The nanobody covered a helical stretch on the surface of a bacterial bleomycin resistance protein, together with the strand and loop residues around it. This patch was rich in charged side chains, with a few hydrophobic ones among them.

Target sequence: MPTLKAAIPILPTDDMDKALAFYTERLGFTEKFRDNEKAPKYVGIERDGIELHLVEVTPAKTAKLVASQTMCRFPVDDVDALYKEFNKHKDVIHPNGKLATKPWGTREFGVLDPAGVCLTFFVLS

Starting nanobody: DVQLQASGGGSVQAGGSLRLSCVASQNIDNFYLVGWYRQVPGSQRERVALIFSKRAHYAGSVEGRFTISRDNAKNSIYLQMNNLKPEDSAVYYCRALRNGDYWGQGTQVTVSS

Folding the sequences together gives this model.
């Protein structure tokens, strides 16, 4: 019986330099590949076996529109420890996304990436 | 708010060297990207040299000729430019990212053939 192994989100950015710096320096991702050494428009990144792709979207207005409607939810094994890790930098945790227990049965926190993509990290509570 | 002050531009003959400096008004230890971009009139700014993920990243057209460095004790970012070509003539802007996106005012580099 065939099984799906994973889904790989493709996230938009209007500024690949800014996106790569954020995901690698703040969220602990590692770059896996890029489509072009000099001016990448498509890049793969990974952390803890979770793969994401970044795609340049132009113009910047379009990238921000797509990003603002894009959400990724990441189940984690220890949301409090991850929150502590990300909270070492005051520019990562969204002020409205601080760690909290939600009425829909999760304990979670939120991060906005530079383009406006909403990243949520959670455990079932 | 962070203020960035760029300097060190000027006129040189092809094959010459220049060293650009960018001084920040605050400590730059926690910036997740610092670097240099350049722009000729009528064009978009293009990346020249960046530091992020503990590595330097260069545009292909400048690799081997330009060197970016940072001195956190002096809150400064540098660009050493060797073997300059007329195509390197532009206004050079420093950039730094933290919770904001900060740009210097620019410094003109002019390379004569």
């Amino acid at each position: 019986m065939p099984t799906l192994k994973a889904a790989i989100p493709i996230l938009p950015t209007d500024d690949m330099d800014k996106a790569l710096a954020f995901y690698t320096e703040r969220l602990g991702f590692t770059e896996k590949f890029r489509d072009n050494e000099k001016a990448p428009k498509y890049v793969g990144i990974e952390r803890d076996g979770i793969e994401l792709h970044l795609v340049e979207v132009t113009p910047a207005k379009t990238a921000k529109l797509v990003a603002s409607q894009t959400m990724c939810r990441f189940p984690v094994d220890d949301v409090d420890a991850l929150y502590k890790e990300f909270n070492k930098h005051k520019d990562v945790i969204h002020p409205n996304g601080k760690l909290a227990t939600k009425p829909w049965g999760t304990r979670e926190f939120g991060v906005l990436d530079p383009a406006g993509v909403c990243l949520t990290f959670f455990v079932l509570s | 708010d962070v203020q960035l002050q760029a300097s060190g531009g000027g006129s040189v003959q092809a094959g010459g060297s220049l060293r650009l400096s960018c001084v920040a008004s605050q400590n730059i230890d926690n910036f997740y990207l610092v670097g240099w971009y350049r722009q000729v009139p009528g064009s978009q700014r293009e990346r020249v040299a960046l530091i992020f993920s503990k590595r330097a990243h260069y545009a292909g057209s400048v690799e081997g000729r330009f060197t970016i460095s940072r001195d956190n004790a002096k809150n400064s970012i540098y660009l050493q430019m060797n073997n300059l070509k007329p195509e390197d003539s532009a206004v050079y802007y420093c950039r730094a990212l933290r919770n904001g996106d900060y740009w210097g005012q620019g410094t003109q580099v002019t390379v004569s053939s």

Residues are numbered sequentially along each chain, without an antibody numbering scheme. All structures and outcomes here were computed, and none was measured.

In the starting model, the nanobody's CDR1 and CDR2 lay along the target helix from Asp17 to Arg26. Framework residues Tyr37 and Arg47 held the target's Asp17 through a hydrogen bond and a salt bridge, while CDR3 met the target's Asp15 and Lys18. Each mutant was made from the best design so far, called the parent, and compared with it.

The first mutant carried Leu97Trp in CDR3, where the leucine had rested against the target's Lys18. It was predicted to bind far worse, and no reliable placement on the target emerged. The large indole ring may not have fitted beside the helix.

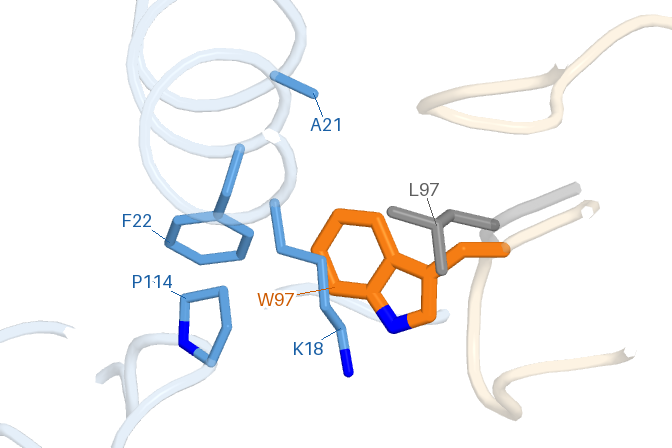
Leu97Trp near the target's Lys18, Ala21, Phe22 and Pro114, with the old side chain in gray, the new one in orange and target residues in blue. Dashes in these pictures mark polar contacts in a single prediction; the description keeps to bonds found in a majority of the models.

Leu97Val put a shorter, branched side chain in place of the same leucine, next to the target's Lys18. This mutant ranked higher and became the parent. Valine kept the contact, and the binder's Tyr32 and Asp101 now also pressed against that lysine. A smaller hydrophobic group probably let its neighbours settle around the lysine's aliphatic stem.

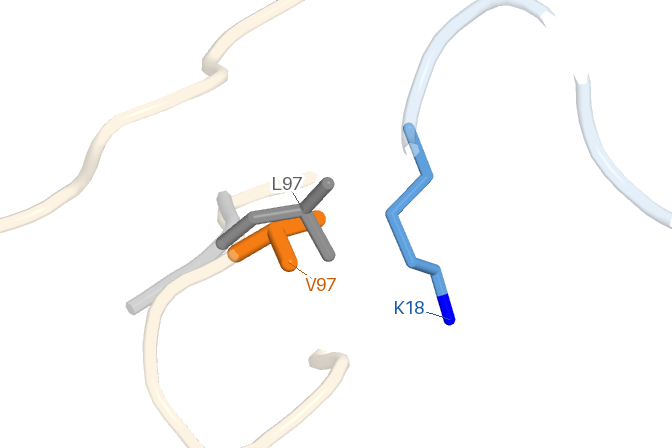
Leu97Val beside the target's Lys18.

In CDR1, Leu33Phe replaced a leucine that lay against the target's Asp17 and Ala21. Computed binding went down sharply, and the model could not dock the mutant with confidence. An alanine lets a partner come close to a helix, which may have left too little space for a rigid ring.

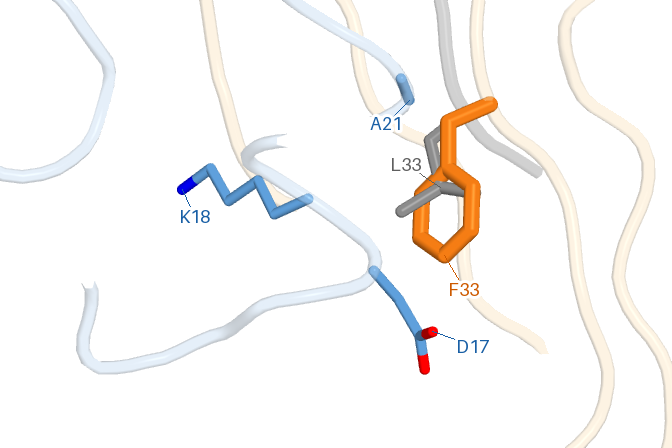
Leu33Phe with the target's Asp17, Lys18 and Ala21.

Leu33Ser exchanged that leucine, still covering the target's Asp17 and Ala21, for a small polar residue. The replacement was predicted to be strongly deleterious, again without a trustworthy complex. Serine presumably left the alanine uncovered. Together with the phenylalanine result, this suggested a need for a medium-sized aliphatic side chain.

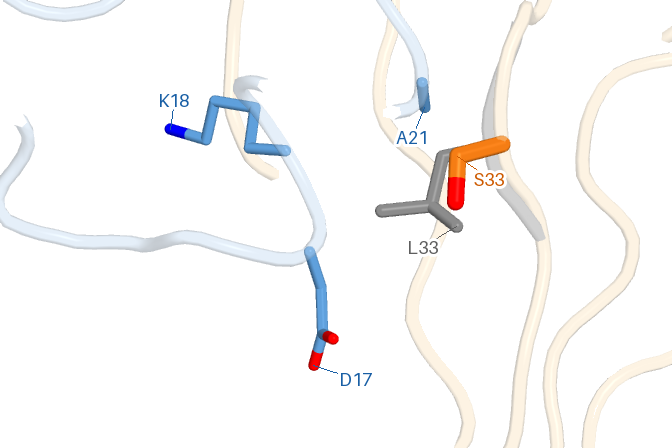
Leu33Ser, overlaid on the parent's pose, with the target's Asp17, Lys18 and Ala21.

His57Gln changed a CDR2 residue that had no consistent contact with the target. It was predicted to be neutral, so the parent was retained. The glutamine only grazed the target's Arg34. Elsewhere, the binder's Tyr32 lost its packing against the target's Lys18, and the binder's Lys54 lost its backbone hydrogen bond to the target's Glu25, apparently at little net cost.

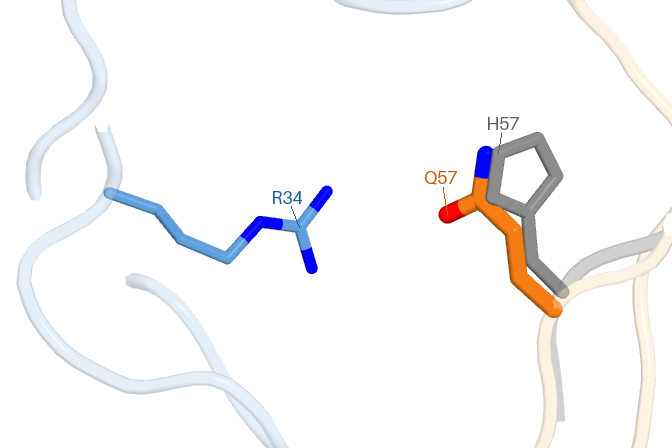
His57Gln near the target's Arg34.

Leu50Tyr, also in CDR2, replaced a leucine that sat against the target's Asp17. This mutant ranked far lower and had no dependable binding pose. There were thus no contacts to explain the result, though the ring may have been hard to accommodate among this parent's side chains.

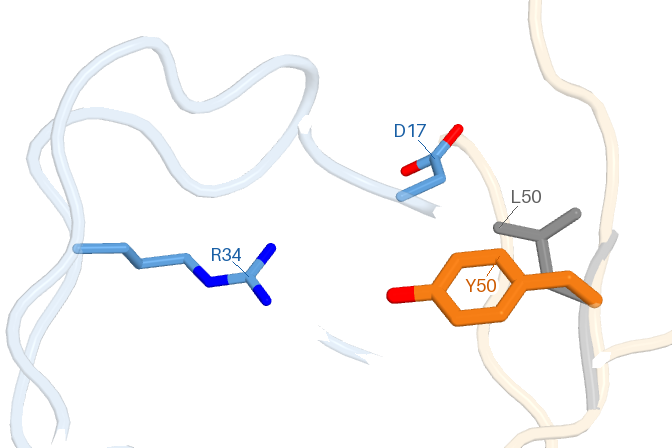
Leu50Tyr, overlaid on the parent's pose, with the target's Asp17 and Arg34.

With Phe31Leu, CDR1 gave up a ring that had only brushed the target's Arg26. The change was predicted to impair binding, and the mutant's position on the target was uncertain. So slight a contact did not account for this, but the phenylalanine may have supported the shape of the loop.

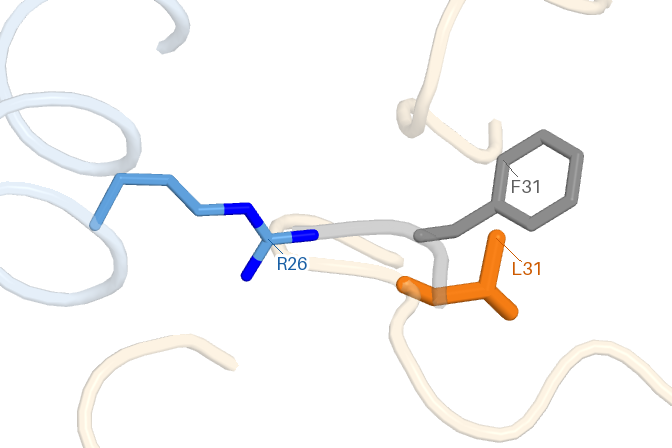
Phe31Leu near the target's Arg26.

The next mutant combined Phe52Thr and His57Gln in CDR2. The phenylalanine had covered the target's Leu20 and Ala21, while the histidine had made no lasting contact. The pair was predicted to be beneficial, and both replacements joined Val97 in the new parent. Thr52 lay against the target's Ala21 and Glu25, and Gln57 formed a hydrogen bond with the target's Arg34. The binder's Ser53 shifted its side-chain hydrogen bond from the target's Thr24 to Glu25, and the Tyr32 and Lys54 contacts lost with His57Gln alone were lost again. Since that single replacement had been neutral, the gain appeared to require threonine, perhaps because removing the ring let the loop bring Gln57 within reach of the arginine.

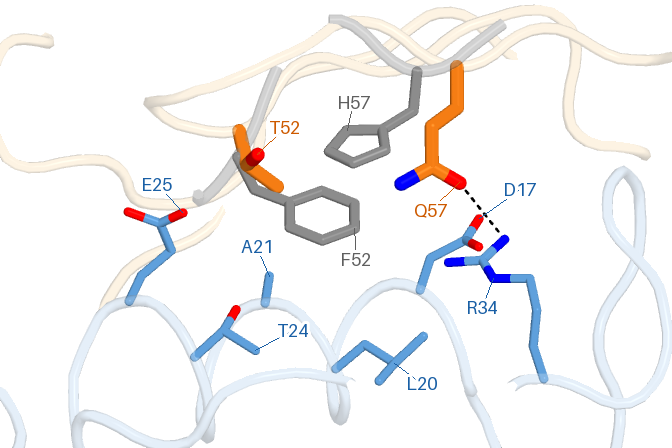
Phe52Thr and His57Gln with the target's Asp17, Leu20, Ala21, Thr24, Glu25 and Arg34.

Leu50Ile and Arg55Ser were then made together in CDR2. The leucine had touched the target's Asp17, and the arginine had formed a salt bridge with the target's Glu31 while lying near the like-charged Arg34. Computed binding went down. Isoleucine preserved the contact with Asp17, but serine had no steady partner. Loss of the salt bridge was a plausible cause, although the two replacements were not tested separately.

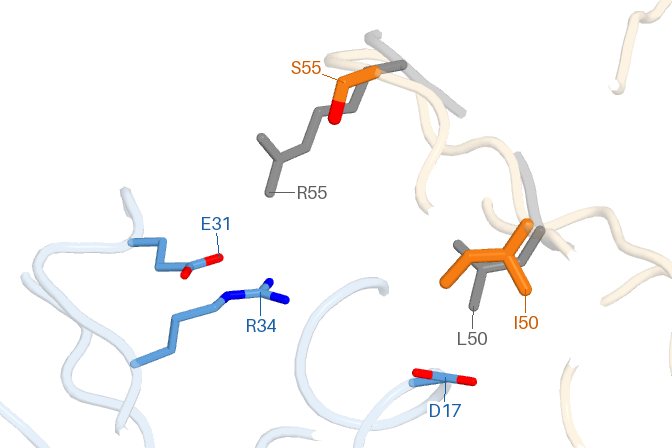
Leu50Ile and Arg55Ser with the target's Asp17, Glu31 and Arg34.

Arg95Tyr removed a CDR3 arginine that paired with the target's Asp15 and sat close to the positive charge of the target's Lys18. The mutant was predicted to bind much worse, and the tyrosine made only glancing contact with either residue. The binder's Tyr37 and Gln57 lost their hydrogen bonds, the backbone bond to the target's Arg26 passed from the binder's Asn30 to Asp29, and the binder's Tyr32 and Leu33 gained packing against that lysine. The salt bridge had probably helped hold the whole interface in register, outweighing any repulsion.

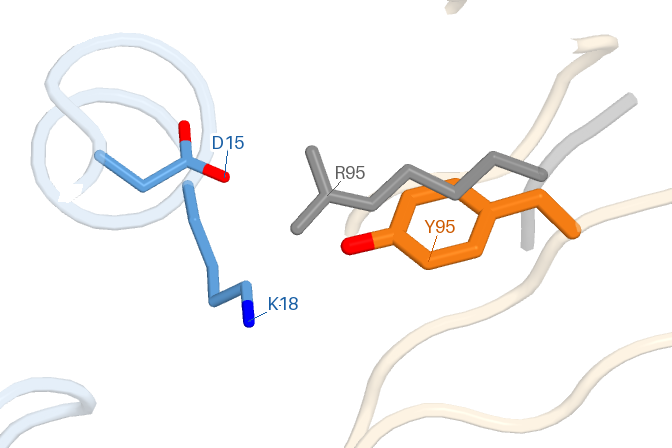
Arg95Tyr with the target's Asp15 and Lys18.

Val97Asp and Asn99Lys introduced opposite charges into CDR3, where the valine had lain against the target's Lys18 and the asparagine against the target's Asp91. The combination was predicted to be highly deleterious and gave no convincing docked structure. Although each new charge complemented its neighbour on the target, aspartate may have been a poor substitute for hydrophobic contact with the lysine's stem. Either replacement could have been responsible.

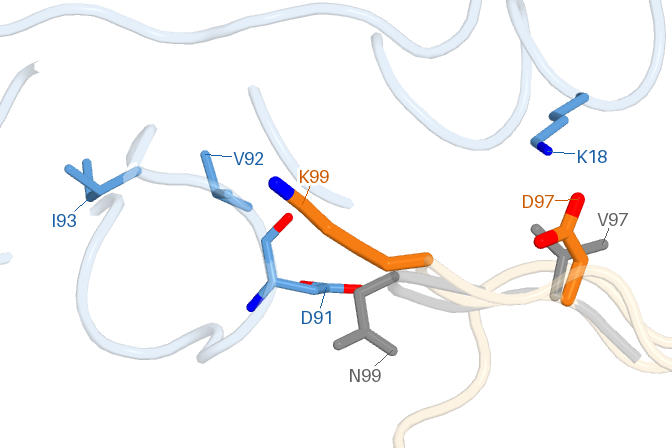
Val97Asp and Asn99Lys with the target's Lys18, Asp91, Val92 and Ile93.

Leu33Phe was tried again, now in the parent containing Thr52 and Gln57, where the leucine still touched the target's Asp17 and Ala21. It ranked far lower here too, with no reliable pose. The changes in CDR2 had seemingly made no room for a ring at this site.

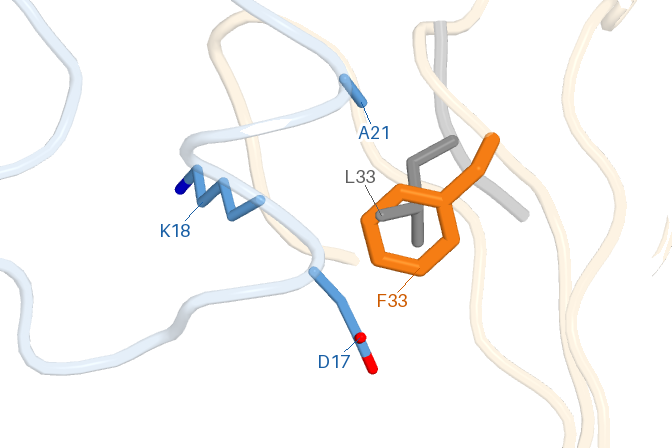
Leu33Phe in the Thr52 and Gln57 background, with the target's Asp17, Lys18 and Ala21.

Asp101Thr neutralised a CDR3 aspartate that formed a salt bridge with the target's Lys18 but also lay near the target's Asp15. This was predicted to impair binding severely. Threonine made a hydrogen bond to the lysine, while the binder's Arg95 was no longer close to that lysine and Gln57 lost its bond to the target's Arg34. A neutral hydrogen bond probably could not replace the charge pair, even with the repulsions relieved.

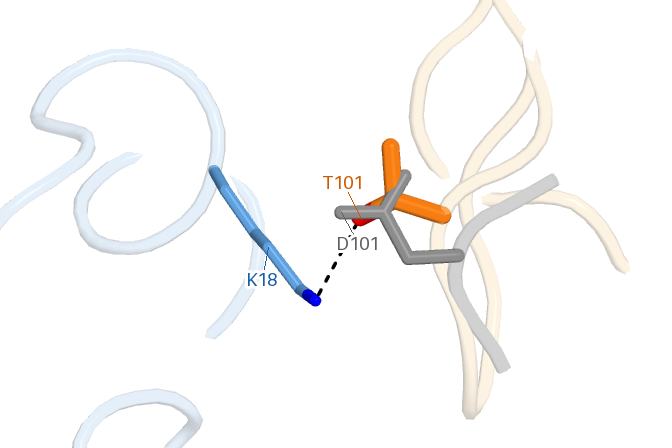
Asp101Thr beside the target's Lys18.

Another mutant paired Tyr32Leu in CDR1 with Tyr58Glu in CDR2. Tyr32 had spread across the target's Ala21, Phe22, Glu25 and Arg26, whereas Tyr58 had just skimmed the target's Lys38. The mutant was predicted to bind worse. Leu32 kept the other contacts but no longer reached Glu25, and Glu58 found no stable partner despite its charge. Reduced coverage of the helix may have mattered, though a cost at position 58 could not be excluded.

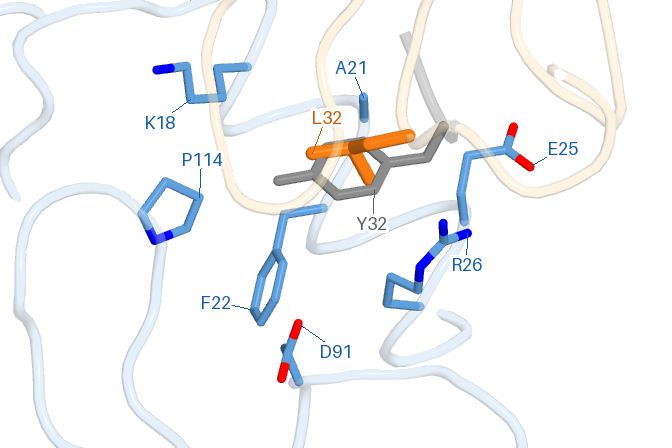
Tyr32Leu with the target's Lys18, Ala21, Phe22, Glu25, Arg26, Asp91 and Pro114.

Thr52Leu and Tyr58Gln altered two CDR2 residues, the threonine resting on the target's Ala21 and Glu25 and the tyrosine at the fringe of the target's Lys38. Computed binding fell. Leucine touched the same residues as threonine, Gln58 made no consistent contact, and the binder's Gln57 lost its hydrogen bond to the target's Arg34. Bulk at position 52 may have kept the loop away, as phenylalanine had seemed to, but this mutant and the previous one also shared the loss of Tyr58.

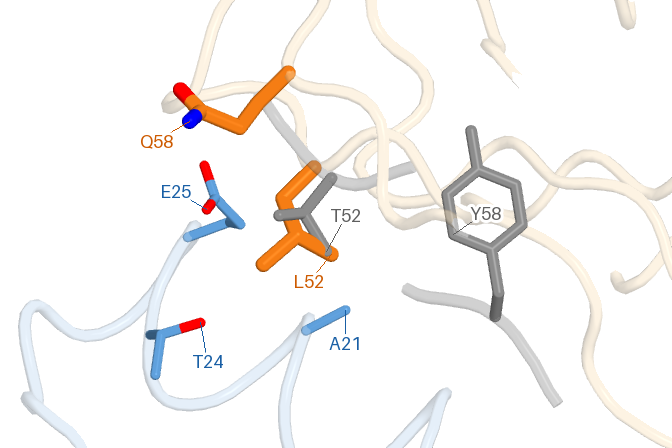
Thr52Leu and Tyr58Gln with the target's Ala21, Thr24 and Glu25.

Leu50Tyr was revisited with Thr52 and Gln57 present, again replacing the leucine against the target's Asp17. This time it was predicted to improve binding greatly, and the mutant became the parent. Tyrosine retained the contact with Asp17. The binder's Lys54 gained hydrogen bonds to the target's Thr24 backbone and to Glu25, and Gln57 gained one to the backbone of the target's Glu37. The same replacement had ranked far lower alongside Phe52 and His57, so their exchange had probably made room for the ring, which in turn may have helped seat CDR2.

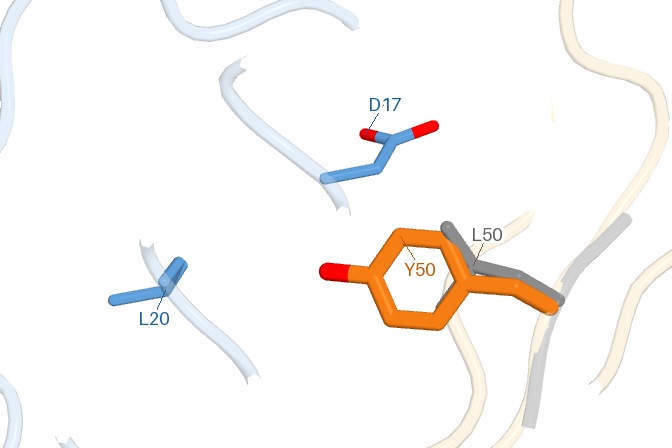
Leu50Tyr in the Thr52 and Gln57 background, with the target's Asp17 and Leu20.

This mutant was the best design overall, carrying Leu50Tyr, Phe52Thr, His57Gln and Leu97Val. It ranked far higher than the starting nanobody, and its interface was modelled with confidence.

Final nanobody: DVQLQASGGGSVQAGGSLRLSCVASQNIDNFYLVGWYRQVPGSQRERVAYITSKRAQYAGSVEGRFTISRDNAKNSIYLQMNNLKPEDSAVYYCRAVRNGDYWGQGTQVTVSS

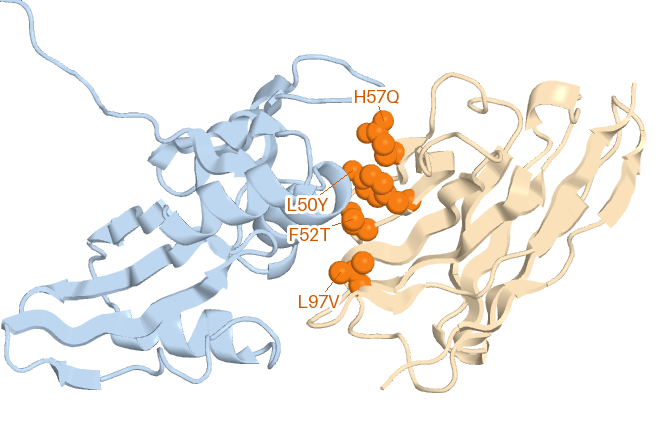
The final complex, with the target in pale blue, the binder in pale orange and the side chains that differ from the start as orange spheres.

Overall, the predictions favored a binder that fitted the target helix closely and answered the charges around it. The binder's Arg95 and Asp101 supplied salt bridges to the target's Asp15 and Lys18, and neutral replacements ranked far lower despite nearby like charges. The binder's Tyr37 and Arg47 held the target's Asp17, and Arg55 and Glu63 paired with the target's Glu31 and Lys38, although none of these was tested alone. Along the helix, the preferred binder residues were a compact valine at 97, a medium-sized leucine at 33 and, less certainly, a broad tyrosine at 32, with Phe31 kept beside it.

In CDR2, the predictions favored a small polar threonine at 52 facing the target's Glu25, a hydrogen-bonding glutamine at 57 reaching the target's Arg34 and the following loop, and tyrosine at 50 once those two were in place. They argued against large rings at binder positions 33 and 97, serine at 33, giving up the CDR3 salt bridges, and adding Tyr50 while Phe52 and His57 remained.